# Fitting an antibody to the strands of an I42 protease inhibitor

A surface that mixes exposed hydrophobic side chains with hydroxyls and carboxylates is awkward to bind. Covering the greasy parts is favorable, but it also strips water from their polar neighbors, which then need new partners. This site, formed mostly by the strands of a protease inhibitor I42 family protein from Cyclobacteriaceae, posed just that problem.

Target sequence: MKTPMENRILEINENWHGQTVTLNKGDYLNIKLIENPSTGFSWEISEMDDTQFKVTEDTVSNQMKGEFGASIEKVIQLKALKSGISSLEIIYKRPWEKGSQENKIFIELVVQ

Starting antibody Fv: VH: EVQLVESGGGLVQPGGSLRLSCAASGFTIRGSIMHWVRQAPGKGLEWVGLIVPNIGFTIYDPKFQDRATISADNSKNTAYLQMNSLRAEDTAVYYCARQQIRSFEYWGQGTLVTVSS VL: DIQMTQSPSSLSASVGDRVTITCRASRDIGKKLNWYQQKPGKAPKVLIYYADNLQEGVPSRFSGSGSGTDYTLTISSLQPEDFATYYCLQHYGNSFTFGQGTKVEIK

Predicted structure:
Amino acid sequence: MKTPMENRILEINENWHGQTVTLNKGDYLNIKLIENPSTGFSWEISEMDDTQFKVTEDTVSNQMKGEFGASIEKVIQLKALKSGISSLEIIYKRPWEKGSQENKIFIELVVQ
Amino acid sequence: EVQLVESGGGLVQPGGSLRLSCAASGFTIRGSIMHWVRQAPGKGLEWVGLIVPNIGFTIYDPKFQDRATISADNSKNTAYLQMNSLRAEDTAVYYCARQQIRSFEYWGQGTLVTVSS
Amino acid sequence: DIQMTQSPSSLSASVGDRVTITCRASRDIGKKLNWYQQKPGKAPKVLIYYADNLQEGVPSRFSGSGSGTDYTLTISSLQPEDFATYYCLQHYGNSFTFGQGTKVEIK
């Protein structure tokens, strides 16, 4: 069955660590992650199969309170390009400090 | 507690078929990626293929592509391996495994298939 | 199709020895490589995933390293329970390939 809305937008967060996300080719995946910018840590993709996915957005939101020390939401958007399975690794680190990583998230990605 | 139990092994004649089951408990296979791996006696591990039970998507090692079928019944929480046109070199212990964080963290204890005339 | 060459096929070592095992891929696999330990009559057990991440509950004497085509498992001080067969597994893209295995035996 062909549908007029073939490109869905799916959402996940850091609680999806170790879980599997299934997508159709052309779908978007929004990965919503919480940062505390006063610490200097931010979420970064450290591994992705770029034949299967493309980053289409990498933005932060000021919708959370903008107080000094307040948490903010980072959104990484991926577009699914090619059928297959792969793993996504996202790390929480200080960009200027090698070996500073505090946390990792692994997500299993399936595109059909 | 996560458990995987393979069954359906035994003696099969050359040219025959096998149908193995991997019954899962402690988790729902629908949300997982399930693999089949085999090991001939005294030999190394061989990857056979995988299934994503949620959508029925399968991938096989090219060596098995034309003889193997992996399937799942989500209502029974069970994955299956069918292999046809069996030969002596298909004699092996067959394992199922659950993928987690790009690794096979949970394995069954395996079921032996012997192909002999 | 990605081929894995694991070496050595066997080795003899004493308790306390430093042991290294290597895997070479036929192409760059981007650290998509795991290490497994298998004892006789048992299913394999994952030690290292994604080349250099230690699996929870695995002793810190195990470590993994490498990039591109060349990867190494190291046991810094061999213990009696480490006598086993070790396998690498590449998982690049839609491909999964085990190395041939390395049997670690008591000297």

Every verdict on binding here is a prediction drawn from computed structures, not a measurement. Numbering runs sequentially along each chain. Antibody residues are marked heavy or light, and all others belong to the target.

## Around Phe106 and Glu108

The first design combined heavy R102L with light Y49F + N53H + F96L, and the predicted effect was neutral. Heavy Leu102 kept the arginine's backbone hydrogen bond to target Glu108 and its contact with Ser87, but no longer rested against Ser86 or Glu108. Light Phe49 still met Phe106, while light His53 joined it there and hydrogen-bonded to Glu89 and Lys104. However, light Leu96 lost Ile85, and light Lys32 lost its salt bridge to Glu47. Gains and losses may have cancelled, and the starting design stayed.

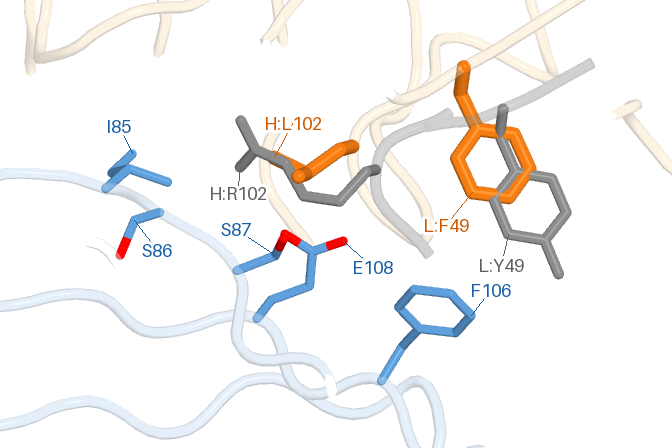
Heavy R102L and light Y49F near target Ser87, Phe106 and Glu108, with old side chains in gray, new ones in orange and target residues in blue. Here and below, any dashes link polar atoms that lie close in one sampled model; the description keeps to bonds found in a majority of the models.

With light K32H + Y49W + F96M, the modelled interface improved, making this the best design so far. The substituted residues offered little explanation: light His32 gave up the Glu47 salt bridge, light Met96 left Ile85, and light Trp49 lay against Phe106 as tyrosine had. Elsewhere, heavy Ile101 gained contact with Gly18 and light Tyr50 with Ser87, although heavy Phe57 lost Ile85. The antibody may have settled differently, but no single substitution could take the credit.

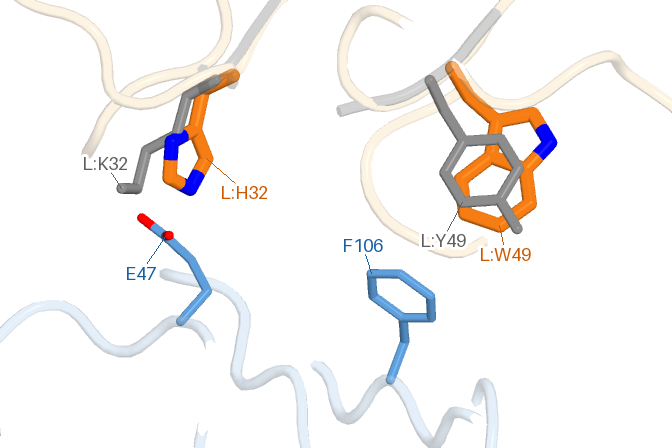
Light K32H + Y49W beside target Glu47 and Phe106.

Adding heavy N54Q + I101L and light Y92N left the prediction about level, so they were dropped. Heavy Gln54 only grazed Thr22, like the asparagine before it. Heavy Leu101 retained Gly18 and a backbone hydrogen bond to Glu108 but lost Phe106, perhaps because leucine branches differently. Light Asn92 shed a marginal contact with Asp49, while light His32 picked up a hydrogen bond to Glu47.

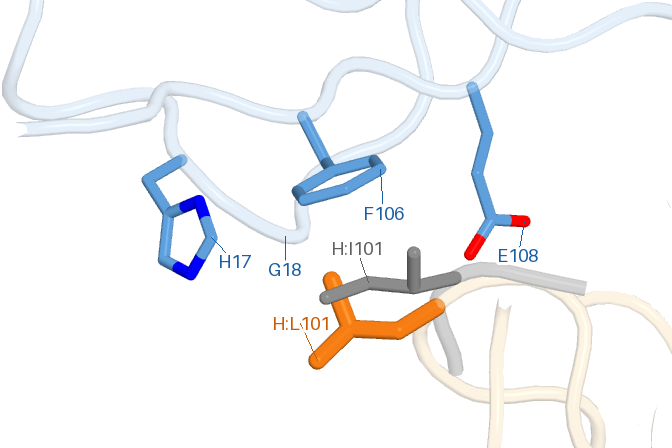
Heavy I101L among target His17, Gly18, Phe106 and Glu108.

Heavy R102F, tried alone, made no appreciable difference to the modelled interface and was not kept. The ring spread across Ser86 and Ser87 as well as the arginine's partners, Ile85 and Glu108, and the backbone hydrogen bond to Glu108 survived. Meanwhile, light Tyr50 lost its hydrogen bond and packing with Ser87 and met Glu47 and Glu89 instead. Broader coverage by one residue seemingly came at a neighbor's expense.

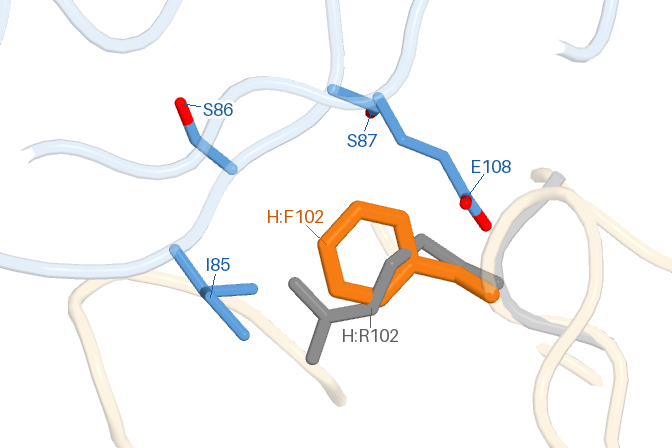
Heavy R102F against target Ile85, Ser86, Ser87 and Glu108.

## Asp49, Glu47 and the surrounding polar surface

The next design carried only light G93R, and its predicted effect was positive. Where glycine had just brushed Ile85, arginine lay against target Asp49 and formed a salt bridge with it. A long, positively charged side chain plausibly suited this acidic loop.

Other contacts shifted too. Heavy Arg102 gained a salt bridge to Glu108, and hydrogen bonds appeared from heavy Asn54 to Thr22 and from light His32 to Glu47. Heavy Ile33 and heavy Arg102 left Ile85, and heavy Ile101 lost its backbone bond to Glu108. The substitution was carried forward.

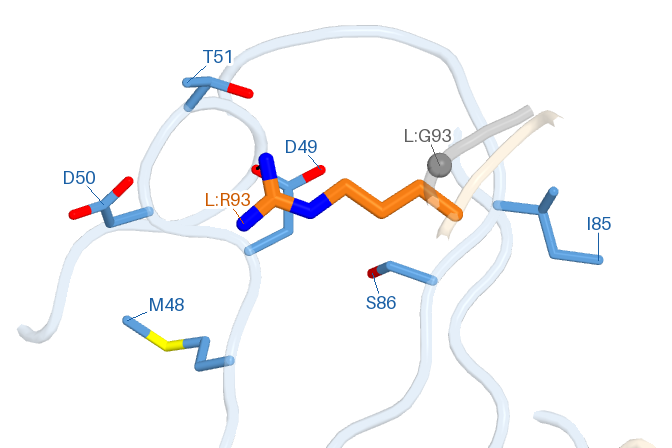
Light G93R near target Asp49, Asp50, Thr51 and Ile85.

On that background came heavy S32Q + G56N with light G30R + W49Y, and the modelled interface improved again. Light Arg30 reached Glu47, adding packing and a salt bridge where glycine had offered nothing. Light Tyr49, restored to its starting identity, stayed on Phe106, and neither heavy position had a lasting target contact before or after. The recent hydrogen bonds from heavy Asn54 and light His32 disappeared, though the histidine now rested on Glu47. The new charge pair was the likeliest contributor, but it was not tested alone. All four substitutions entered the best design so far.

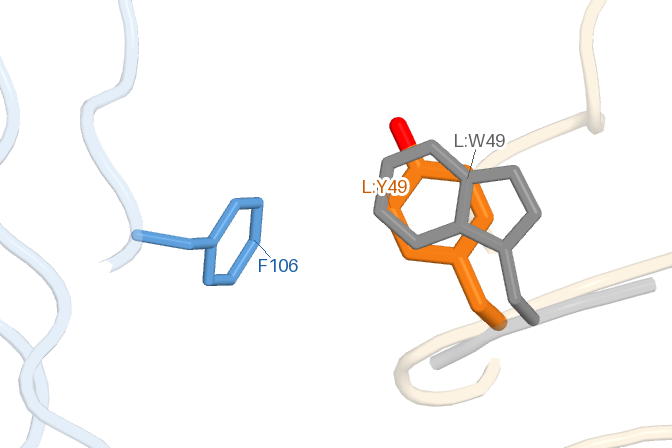
Light W49Y next to target Phe106.

Heavy N54E + Q99N with light M96F had essentially no predicted effect and was set aside. The shorter heavy Asn99 lost glutamine's hydrogen bond to Glu108. Heavy Glu54 remained at the fringe of Thr22, and light Phe96 did not recover its original contact with Ile85. New contacts from heavy Ile101 to His17 and from heavy Arg102 to Ser86 and Ser87 may have compensated.

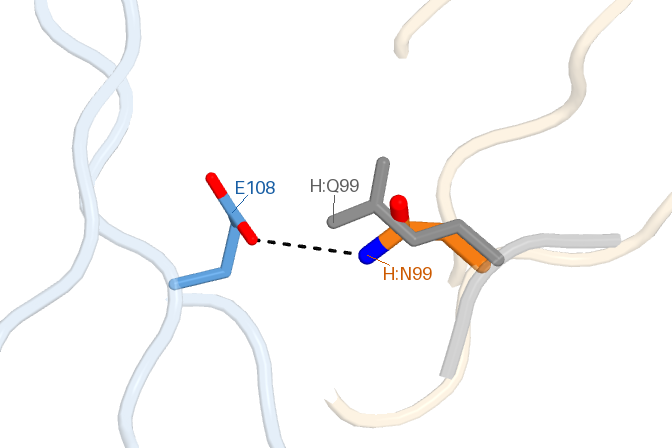
Heavy Q99N beside target Glu108.

## Ile85, Val110 and their flanks

When heavy I33L + L50R + V52P was combined with light D52G, the modelled interface deteriorated sharply. Previously, heavy Ile33 had sat against Thr20 and Glu108 and heavy Val52 against Val110, while heavy Leu50 and light Asp52 had only skimmed Ile85 and Lys104, respectively. The variant could not be placed reliably on the target, so its contacts were unknown. A charge near hydrophobic Ile85, or a proline constraining the heavy CDR2 backbone, could have been responsible.

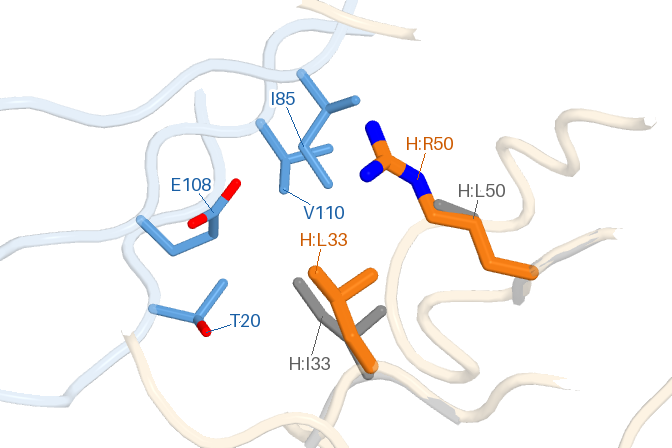
Heavy I33L + L50R, laid onto the earlier design's pose, near target Thr20, Ile85, Glu108 and Val110.

For heavy I33S + F57Y + I59T with light Y50H, the predicted effect was strongly negative. All four positions had been engaged: heavy Ile33 with Thr20 and Glu108, heavy Phe57 with Gly84 and Val110, heavy Ile59 with Ile85, and light Tyr50 with Ser87 and Phe106. Again, no trustworthy bound arrangement emerged. Making so much of the contact surface more polar probably undermined its hydrophobic packing, though the individual effects could not be separated.

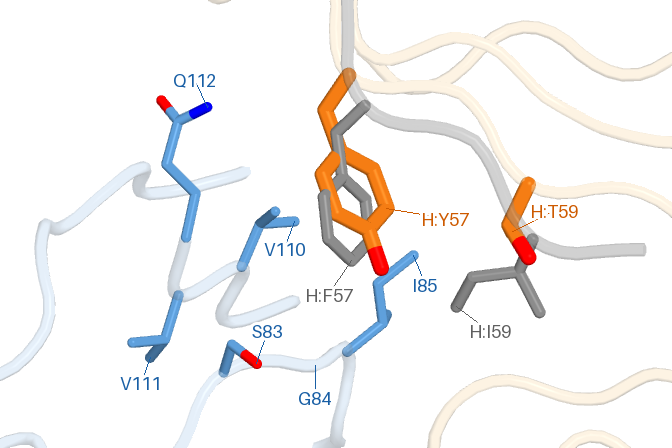
Heavy F57Y + I59T near target Gly84, Ile85 and Val110.

Heavy I33V with light H32G + R93K also made the modelled interface deteriorate. Light Lys93 preserved both the packing and the salt bridge at Asp49, which pointed to the other two changes. The smaller heavy Val33 hardly reached Thr20 and no longer leaned on Glu108, while light Gly32 lost the histidine's contact with Glu47. Trimming these side chains probably left gaps.

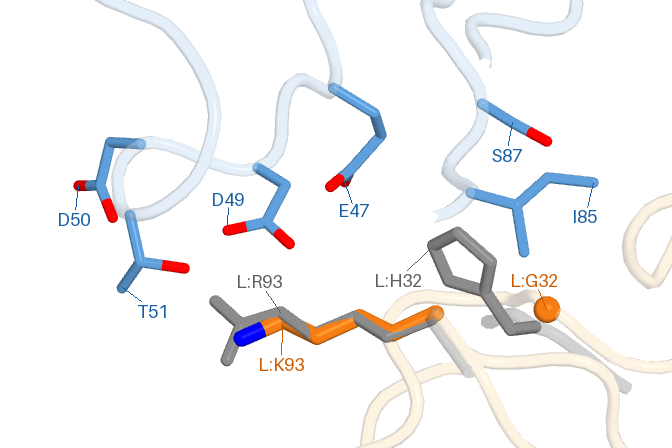
Light H32G + R93K near target Glu47, Asp49, Ile85 and Ser87.

A design with heavy N54R + I101V and light R30Y had a large negative predicted effect. Light Tyr30 scarcely met Glu47 and, being neutral, could not replace the arginine's salt bridge. Heavy Val101 held Phe106 but lost Gly18, and heavy Arg54 gained nothing at Thr22. This fitted a useful role for the charge on light Arg30, although the heavy substitutions may have shared the blame.

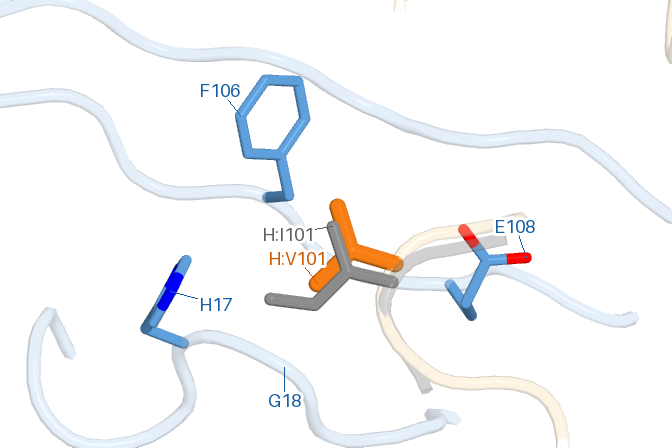
Heavy I101V among target His17, Gly18, Phe106 and Glu108.

Heavy R102L returned alongside light Y50M + N53W + N94W, and the modelled interface deteriorated severely. The replaced residues had all made polar links: heavy Arg102 to Glu108, light Tyr50 to Ser87, light Asn53 to Lys104, and light Asn94 to the Ile85 backbone. With no dependable placement for the variant, lost polar pairing and crowding by tryptophan remained conjectures. The best design so far was still the one that had introduced light Arg30.

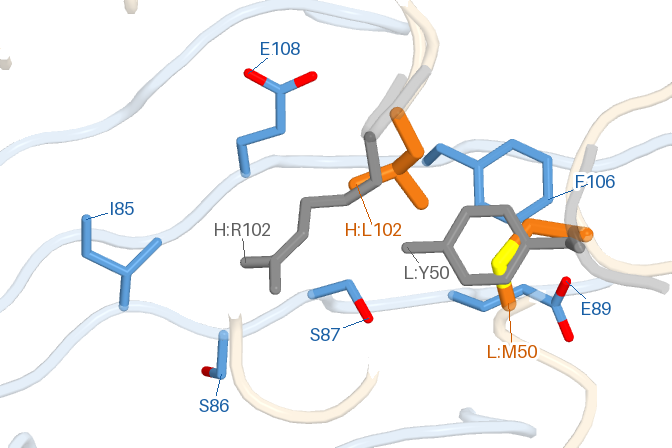
Heavy R102L and light Y50M near target Ser87, Glu89, Phe106 and Glu108.

## Thr22 and the Ile85 strand

On its own, heavy N54E left the modelled interface about where it was, and it was not adopted. Glutamate, like asparagine, made only glancing contact with Thr22, and light Tyr50 lost its packing against Ser87. The substituted position seemed too peripheral for a negative charge to matter.

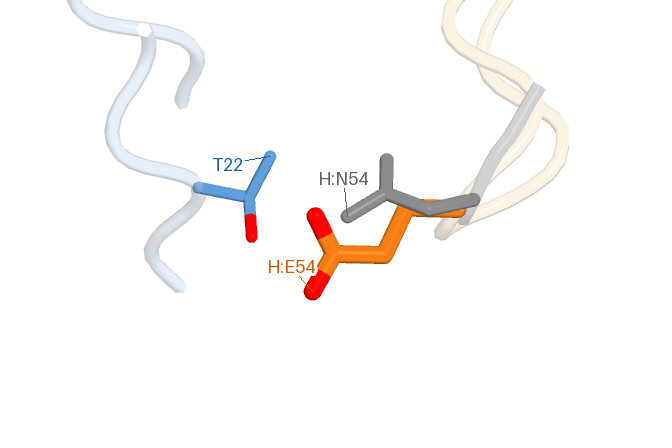
Heavy N54E beside target Thr22.

The predicted effect of heavy V52Y was negative. Tyrosine kept valine's contact with Val110, extended to Thr20 and Thr22, and hydrogen-bonded to Thr22. Heavy Phe57 also regained Ile85, while heavy Ile33 lost Thr20. These mostly added contacts did not explain the result, although the large ring may have crowded its neighbors. Valine stayed.

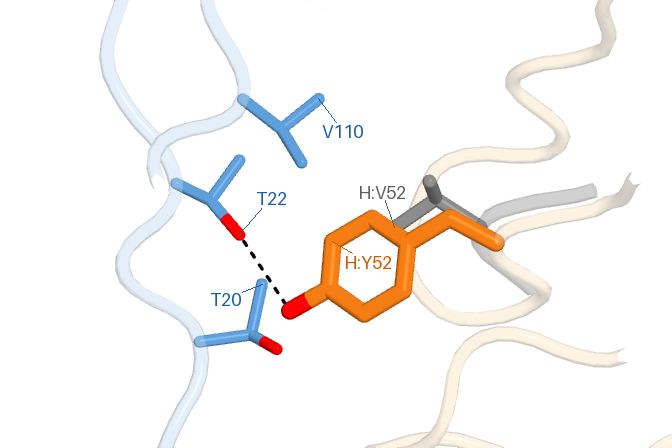
Heavy V52Y against target Thr20, Thr22 and Val110.

With light N94L alone, the modelled interface deteriorated greatly. Asparagine had hydrogen-bonded to the backbone of Ile85, whereas leucine, similar in size but lacking the amide, found no persistent contact. Light Arg93 also lost its packing against Asp49, and a new contact between heavy Leu50 and Ile85 did not make up the difference. The hydrogen bond probably helped hold light CDR3 in place against the target.

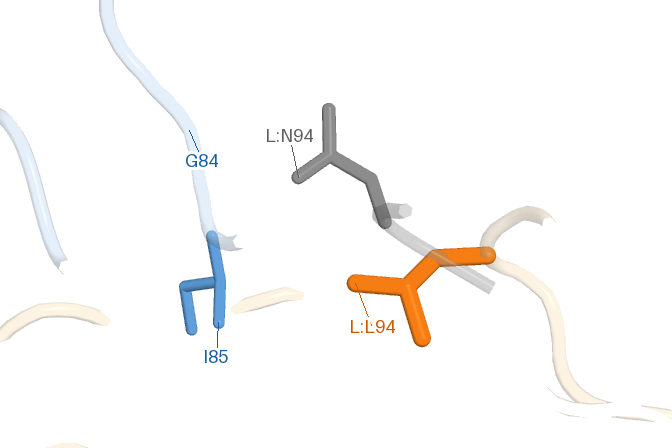
Light N94L beside target Gly84 and Ile85.

Heavy R30S + N54M + R102F + F104L had a negative predicted effect. Heavy Phe102 traded the Glu108 salt bridge for a backbone hydrogen bond and covered Ile85, Ser86 and Ser87 as well as Glu108. Heavy Met54 remained marginal at Thr22, and heavy positions 30 and 104 had no stable target contact in either form. Heavy R102F had been neutral before that salt bridge appeared, so it may have cost more here. Indirect effects of the other substitutions were also possible.

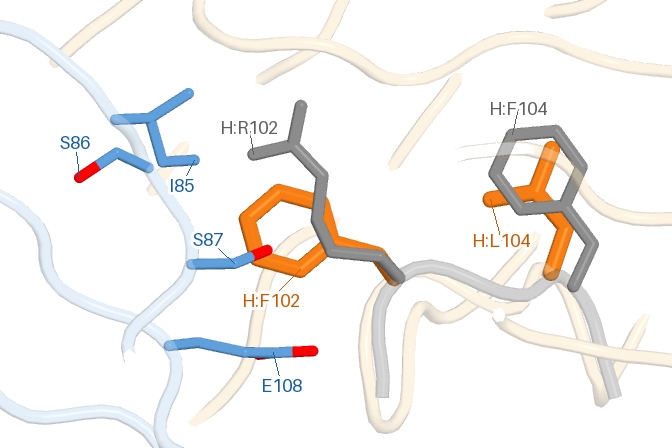
Heavy R102F + F104L with target Ile85, Ser86, Ser87 and Glu108.

## The whole interface

The best design overall carried heavy S32Q + G56N and light G30R + K32H + G93R + F96M. Its modelled interface was greatly improved over the start, although that interface was predicted with only moderate confidence.

Final sequence: VH: EVQLVESGGGLVQPGGSLRLSCAASGFTIRGQIMHWVRQAPGKGLEWVGLIVPNINFTIYDPKFQDRATISADNSKNTAYLQMNSLRAEDTAVYYCARQQIRSFEYWGQGTLVTVSS VL: DIQMTQSPSSLSASVGDRVTITCRASRDIRKHLNWYQQKPGKAPKVLIYYADNLQEGVPSRFSGSGSGTDYTLTISSLQPEDFATYYCLQHYRNSMTFGQGTKVEIK

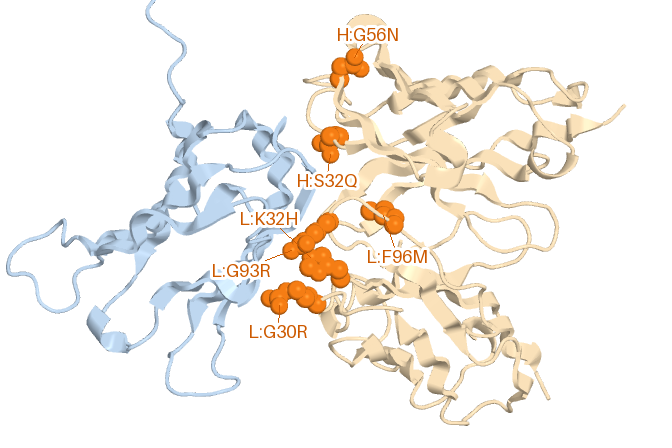
The final complex, with the target in pale blue, the antibody in pale orange and side chains that differ from the start as orange spheres.

The predictions favored a binder with well-fitted hydrophobic side chains across the strands: heavy Ile33 at Thr20, heavy Ile55 at Thr22 and Gln112, heavy Val52 and heavy Phe57 at Val110, and heavy Ile59 at Ile85. Target Phe106 was covered by heavy Ile101, light Tyr50 and an aromatic residue at light position 49.

Around this packing, they favored long, positive side chains facing the target's acids: light Arg93 at Asp49, which had the most direct support, light Arg30 at Glu47 and, less certainly, heavy Arg102 at Glu108. They also strongly preferred light Asn94, with its hydrogen bond to the Ile85 backbone, over a nonpolar residue of similar size. Heavy position 54 offered little to gain.

The clearest changes to avoid, by these predictions, were removing the amide at light position 94 and putting a bulky ring at heavy position 52. The combined substitutions further argued against shrinking the hydrophobic contacts, making them polar, or giving up the charge opposite Glu47.